Designing a minibinder against a hemerythrin-like protein from Sordariales

The surface this binder covers is mostly the exposed side of one target helix, where histidines, an asparagine and positively charged side chains sit among small hydrophobic patches. The target is a hemerythrin-like domain-containing protein from Sordariales, possibly a single domain of it, and the binder is a 76-residue minibinder. All structures and binding effects described here come from computation, with nothing measured.

Target sequence: MPKISEAVKHDHALIKNVYHRLAAASPEDRKSDEFIWKLDRYLIVDDLLVTPALERYVVHGGKERHRRLSDDYDSASLHKLRRMQTFDPAEDSFESSLKAIWVDLEPHIREESTRDLEHLEENMSESESEALAKKYEGIKQLLQQPYGEDGAPDARTLSAILEMPRQELRVKIGLSQ

Starting binder: MEEIIRKIKEVLSKSPSGKLDEEKAIELIAKYLAEGGEWNFLYLSLSSLDEREEYAAAVFIDKNEEEIEELAKKLR

Computed backbone of the complex, before any changes:
């Protein structure tokens, strides 16, 4: 049974893979929808599960986790991602937008992978870690929707999840209590 | 440069079968980087593998990135 660190690092690796592939593609071959969806899903699940777990198990109200407790990082990343969706992938503005996203995302992934997740595992039992990983994968299943007609994530589904009261979302994905 | 990428893909494609020679993969990727290869192009080249192989390769690379980069630095 995978642990939470393995589940999150797997997403880190897949996001990095799709980013690098997208960054290397010629303008006419770029397809942004896989990157956008993988990143959207990761940001939502990270905010719903990993950040609260770090608060519970690692940070005792400490300010060093303030950046992850704040909506500013996740909101800024989602805003940039929504803006990037408005650009034609073949345009220079898309490339600039992608780079701007990566500048913020790469340090976040690196810190989470090399420090945060290690600290989290050190403060969880194996069974607690496996249970959180099961919830992590469960949320990802709830967020797997077919792309719309233009290959973008279904915006109505994403909006509903983002606007849903956190308590209601937690019940729907099995995180009640 | 095409030849070393081909060798990297061949070694990494064995990851799903459990037959990945990790030491050889690290050495080949480090050599690629030392010779001026870029991560972006390597990832693009890996997209020619099937999806299962590509993702397993991505996971391996991410897990070993620091070691690969340190070795590449030494080979330069």

The starting binder uses two helices. Helix 3 places N40, Y43, L44 and S47 along the target's stretch from N17 to A24. Helix 4 brings E54, Y55, A58, V59, D62 and E65 against the stretch from A13 to R21, and also reaches the target's E34. Each candidate is made from the running best and compared with it.

The first candidate changes Y to E at position 55, and predicted binding improves over the running best. The tyrosine, on helix 4, lies against the target's L14 and hydrogen bonds to its E34. The glutamate gives up that bond but keeps the L14 contact, and it now rests against the target's H10 and hydrogen bonds to it. A carboxylate is a good partner for a histidine ring, while the carbons behind it can still cover a leucine, which may explain the gain. E55 is carried forward.

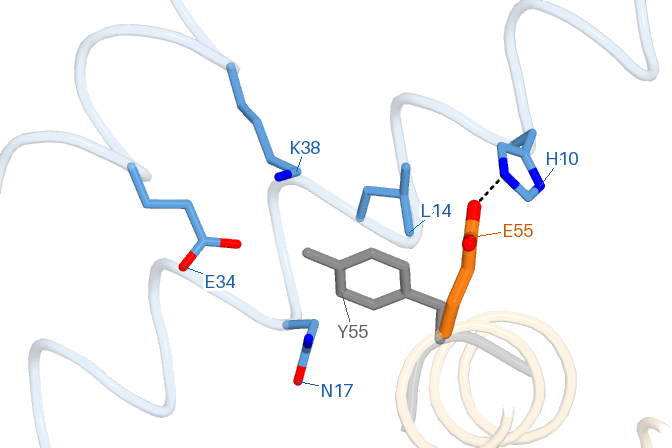
Y to E at binder position 55 near the target's H10, L14 and E34, with the old side chain in gray, the new one in orange and target residues in blue. Here and below, any dashes link polar atoms that lie close in one sampled model; some don't hold up in repeat predictions, and the text doesn't count them.

Once Y to Q at position 43 and L to F at position 44 are introduced together, the predicted interaction weakens sharply. In the running best, these helix 3 neighbors cover adjoining patches: Y43 lies across the target's N17 and H20, and L44 meets its A24. The variant cannot be placed reliably on the target, so there are no new contacts to read. Losing a ring or adding bulk next door could each hurt, and this pair cannot separate them. Neither is kept.

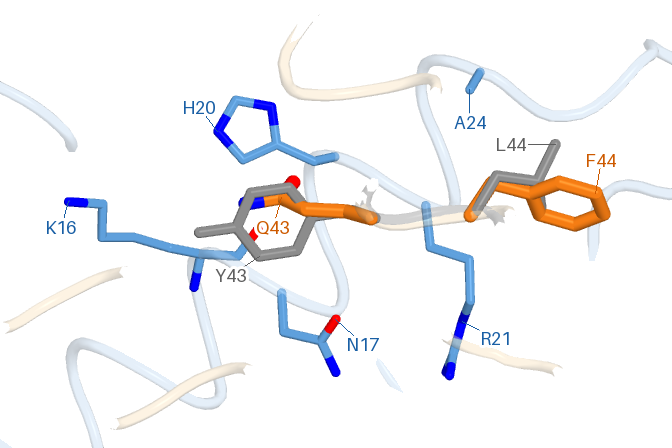
Y to Q at position 43 and L to F at position 44, overlaid on the earlier pose beside the target's N17, H20 and A24.

If the binder takes on F to S at position 41 and D to P at position 62, its engagement with the target will likely be badly impaired. F41 on helix 3 touches the target's A24, while D62 on helix 4 sits against A13 and forms a salt bridge with K16. No dependable pose emerges for the variant. Proline removes the charge and lacks the backbone NH that a helix needs, so it is a natural suspect, but the serine may contribute too. Both are dropped.

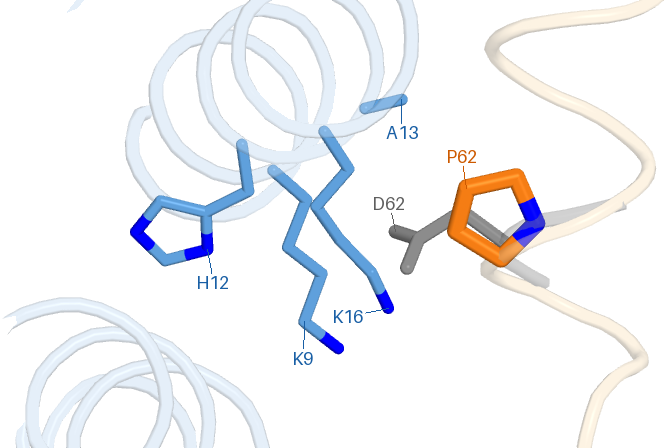
D to P at position 62, superimposed on the earlier pose near the target's A13 and K16.

Changing A to G at position 58 gives a large predicted loss of affinity. The methyl group of A58, on helix 4, rests against the target's N17, and without it the binder's placement becomes uncertain. Glycine leaves nothing to fill that space and also makes a helix more flexible, and either effect could account for so small a change costing so much. A58 stays.

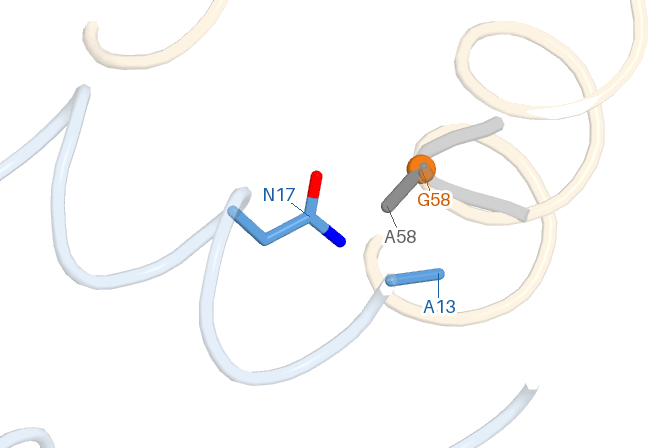
A to G at position 58, with the target's A13 and N17.

With Y to Q at position 43 alone, predicted binding deteriorates severely versus the running best. Again there is no trustworthy pose, so this mutation is enough to do the damage without any change at 44, whose own effect remains unknown. Glutamine can hydrogen bond, but it cannot offer the broad, flat face that tyrosine lays over the target's N17 and H20. That face is probably what matters, and Y43 is retained.

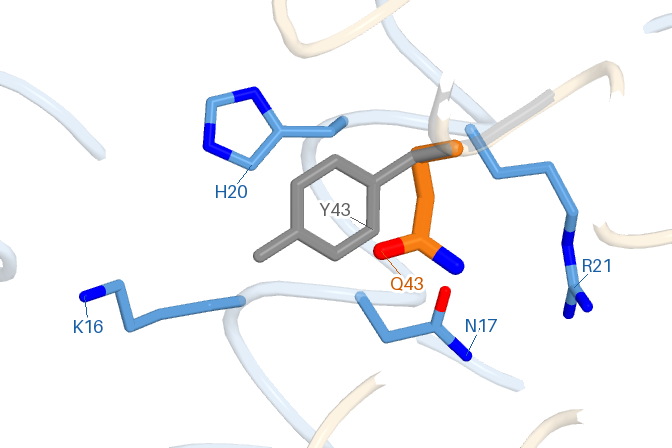
Y to Q at position 43, laid onto the earlier pose next to the target's N17 and H20.

Once N to S at position 40 is introduced, the modelled interaction strengthens. The asparagine, on helix 3, hydrogen bonds to the target's H20 and touches A24. Serine preserves both contacts and also nestles against H20 itself. A shorter side chain may let the binder make the same hydrogen bond with a snugger fit and less flexibility to give up. S40 joins E55 in the running best.

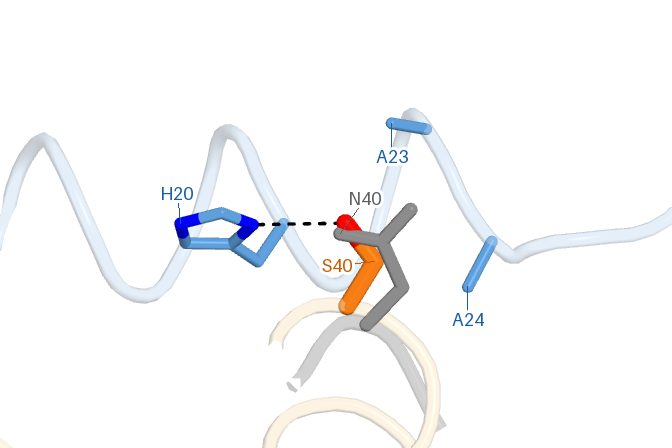
N to S at position 40, with the target's H20, A23 and A24.

If the binder takes on V to F at position 59, its engagement is expected to be greatly impaired. The valine on helix 4 only grazes the target's H10 and A13, whereas phenylalanine makes fuller contact with both. The contacts alone do not explain the loss. The ring might crowd the area where the binder's E55 meets H10, but that is a guess; either way, touching more of the target does not guarantee a better design. V59 stays.

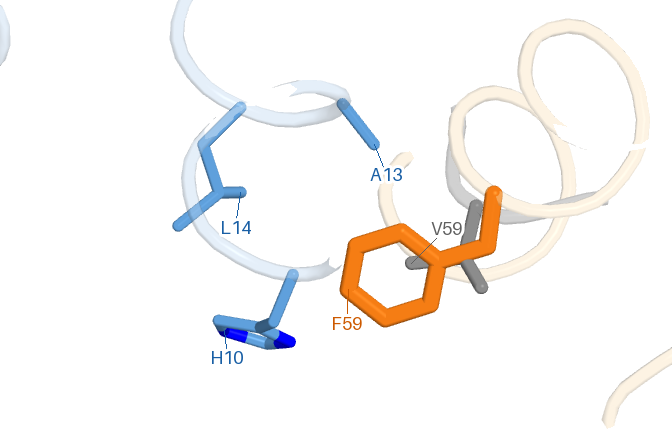
V to F at position 59, near the target's H10, A13 and L14.

The candidate with S to M at position 40 shows a steep drop in predicted affinity. Serine's hydrogen bond to the target's H20 and its close fit against H20 and A24 give way to a complex that cannot be modelled with confidence. Methionine is longer and a poor hydrogen bonder. Taken with the asparagine result, this suggests a site suited to a compact polar group, and S40 remains.

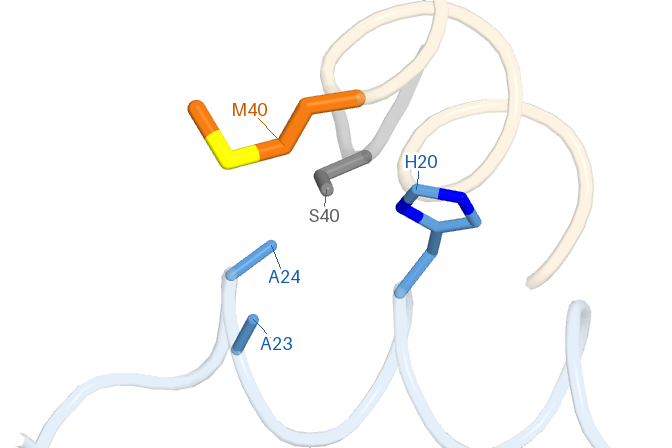
S to M at position 40, beside the target's H20 and A24.

With E to F at position 55, computed binding falls far below the running best. Glutamate hydrogen bonds to the target's H10 and contacts both H10 and L14, while the phenylalanine variant has no reliable placement. Both glutamate and the original tyrosine make a hydrogen bond from this position, which phenylalanine cannot do. Hydrophobic cover for L14 therefore seems insufficient without a polar tip. E55 is kept.

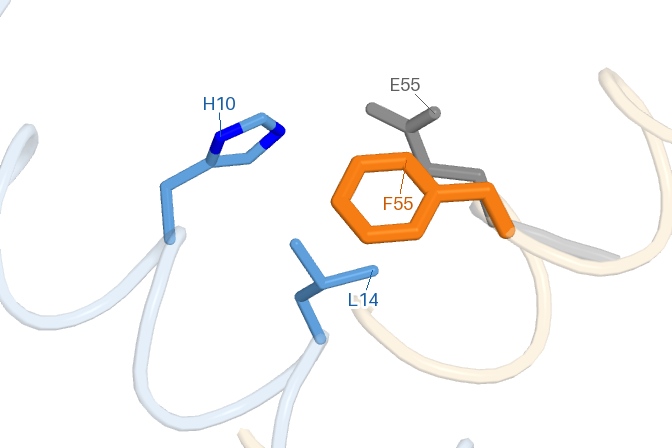
E to F at position 55, with the target's H10 and L14.

Once S to V at position 47 is introduced, the predicted interaction weakens considerably. Both side chains lie against the target's R21 from helix 3, but with valine present the binder's E54 loses its close packing against that arginine. A branched, nonpolar group may nudge R21 or suit its charged end poorly. The lost packing is only a clue and need not be the cause. The serine stays.

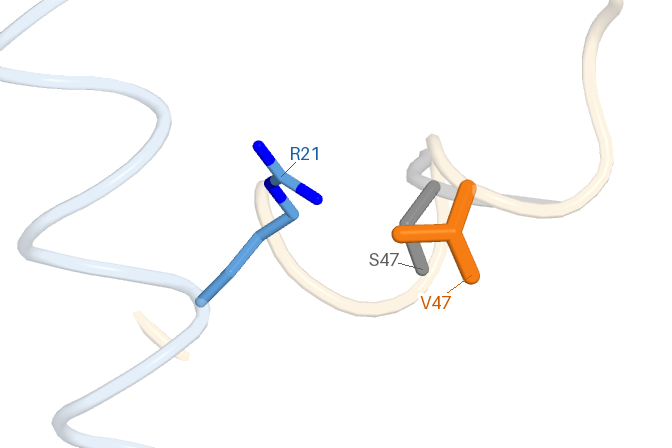
S to V at position 47, next to the target's R21.

If the binder takes on S to A at position 45 and D to S at position 62, its engagement will likely be enhanced. Position 45, on helix 3, has no consistent target contact before or after, though alanine generally stabilizes helices. At 62, serine stays against the target's A13 and replaces the salt bridge to K16 with a hydrogen bond.

Contacts shift elsewhere too. The binder's F41 settles against A24, its E69 gains a salt bridge to the target's R110, and its E65 comes near the like-charged E106 of the target. E54 loses its packing against R21, evidently a tolerable loss here. The binder may be reseating slightly, but neither mutation can be credited alone. Both are carried forward.

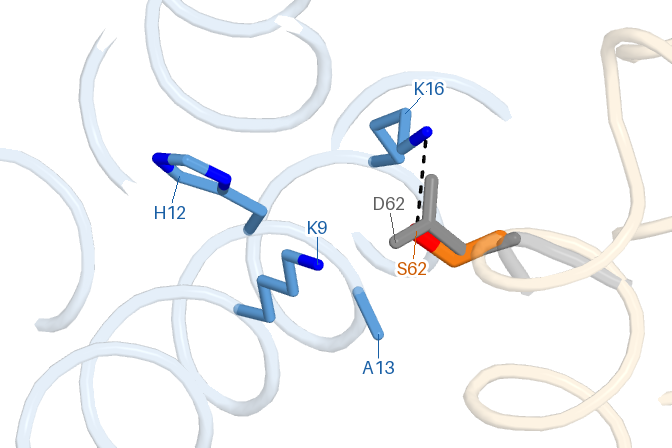
D to S at position 62, with the target's A13 and K16.

Combining A to H at position 58 with E to L at position 69 brings a large predicted loss of affinity. These helix 4 mutations replace the methyl group against the target's N17 and the carboxylate paired with its R110, and the resulting pose is too uncertain to interpret. Histidine may be too large for a space that alanine fills, and leucine cannot form a salt bridge. The blame cannot be divided from this candidate, and neither mutation is kept.

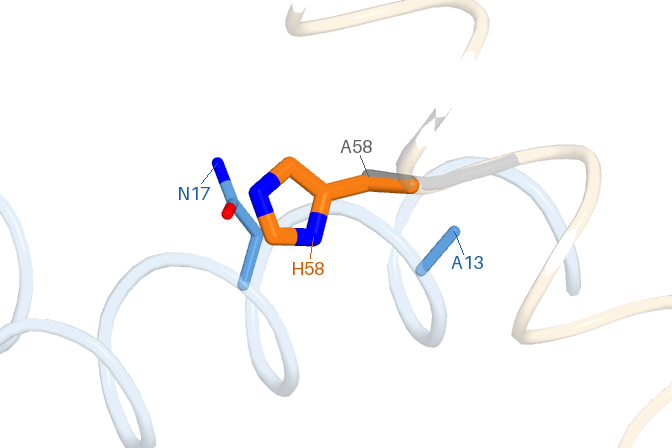
A to H at position 58, overlaid on the earlier pose near the target's A13 and N17.

With Y to D at position 43 and S to D at position 47, predicted binding deteriorates sharply. Y43 covers the target's N17 and H20, and S47 touches R21; the double variant finds no convincing pose. An aspartate near an arginine looks attractive, but any benefit is hidden here. Since replacing Y43 is already costly alone, losing its ring could explain the result, leaving D47 unjudged. Both are discarded.

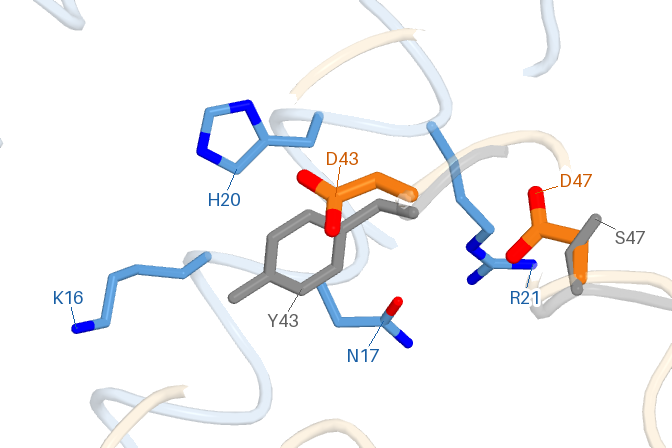
Y to D at position 43 and S to D at position 47, superimposed on the earlier pose with the target's N17, H20 and R21.

Once E to Q at position 54 is introduced, the modelled interaction persists essentially unaltered. The glutamate on helix 4 hydrogen bonds to the target's N17 and forms a salt bridge with R21. Glutamine keeps just a hydrogen bond to R21. A neutral polar partner appears sufficient, perhaps because a charged group pays more to shed its water. With no clear gain, E54 stays.

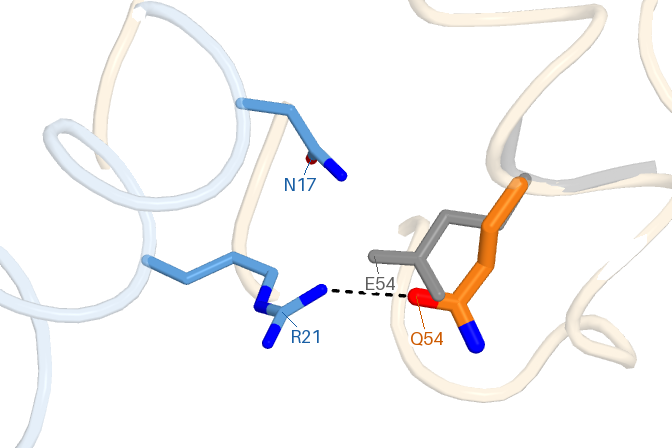
E to Q at position 54, with the target's N17 and R21.

If the binder takes on F to A at position 41, its engagement will likely be preserved. The phenylalanine rests against the target's A24, which alanine only brushes. That contact seems dispensable, possibly because the binder's S40 and L44 also cover A24. This adds some suspicion to the proline in the earlier pair, although serine at 41 is not tested alone. The running best keeps F41.

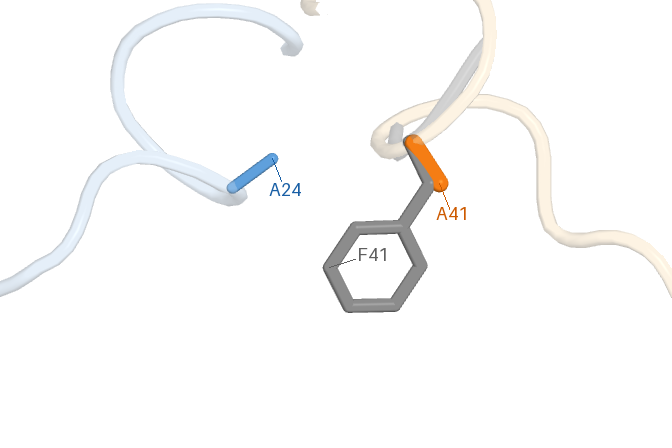
F to A at position 41, beside the target's A24.

Changing E to R at position 69 leaves predicted affinity about level. The salt bridge with the target's R110 becomes a close approach of two positive charges, and the binder's E65 also loses its bridge to R110. Meanwhile, the binder's W39 gains contact with the target's H20. That may compensate, or the R110 bridges may simply be worth little. This tolerance points tentatively to the histidine at 58 as the problem in the earlier pair. E69 is retained.

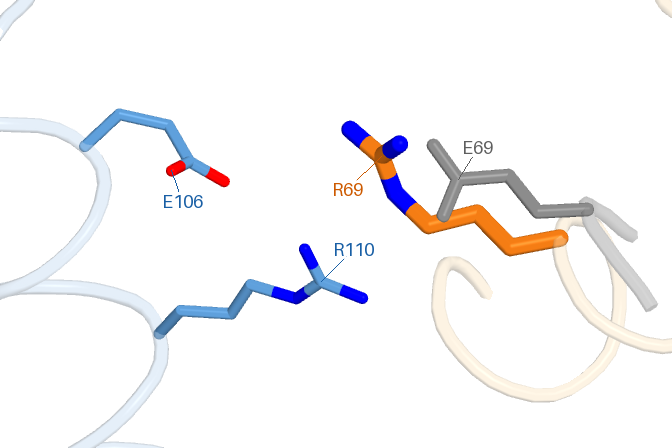
E to R at position 69, near the target's E106 and R110.

With E to F at position 65, predicted binding deteriorates greatly versus the running best. E65 on helix 4 bridges the target's K16 and R110 despite lying near E106, and the phenylalanine variant cannot be confidently positioned. A bulky, uncharged ring is a poor match for this cluster of charges. Because the R110 bridge can be lost at little net cost, the K16 pairing or the added bulk may matter more. E65 stays.

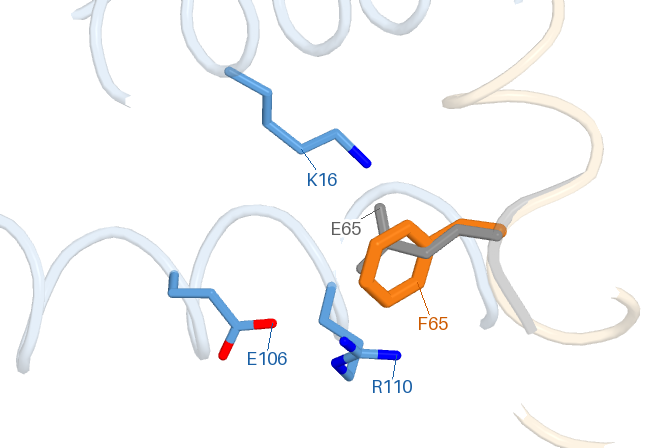
E to F at position 65, laid onto the earlier pose among the target's K16, E106 and R110.

The best design overall carries four mutations: N to S at position 40, S to A at position 45, Y to E at position 55 and D to S at position 62. It is predicted to bind far better than the starting binder, and its interface is modelled with confidence.

Final binder: MEEIIRKIKEVLSKSPSGKLDEEKAIELIAKYLAEGGEWSFLYLALSSLDEREEEAAAVFISKNEEEIEELAKKLR

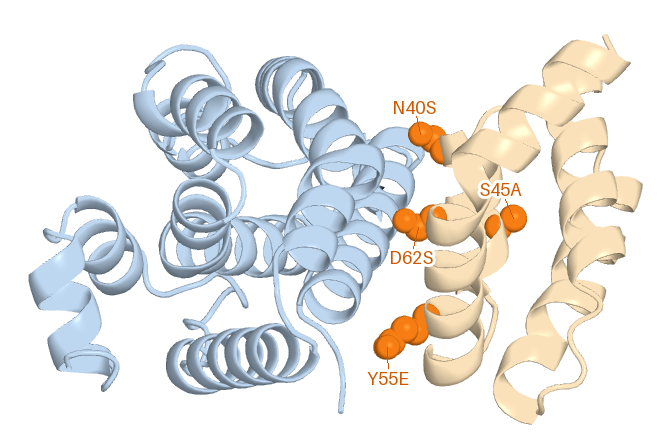
The whole final complex, with the target in pale blue, the binder in pale orange and the side chains that differ from the start as orange spheres.

For this target, the predictions favor a close fit around N17 and H20, with well-placed polar groups on either side. On helix 3, that means tyrosine at 43 across both residues, a small hydrogen bonder at 40 for H20, and serine at 47 beside R21. On helix 4, it means alanine at 58 against N17, glutamate at 55 for H10 and L14, and glutamate at 65 for K16. Serine at 62 is favored in combination with alanine at 45. There is more latitude at 41, at 69, and at 54, where glutamine does about as well as glutamate.

The predictions argue against removing the ring at 43, putting glycine at 58 and, less certainly, histidine at 58 or proline at 62. Above all, they disfavor adding hydrophobic bulk in search of more contact: methionine at 40, valine at 47 and phenylalanine at 55, 59 or 65 each carry a large computed penalty.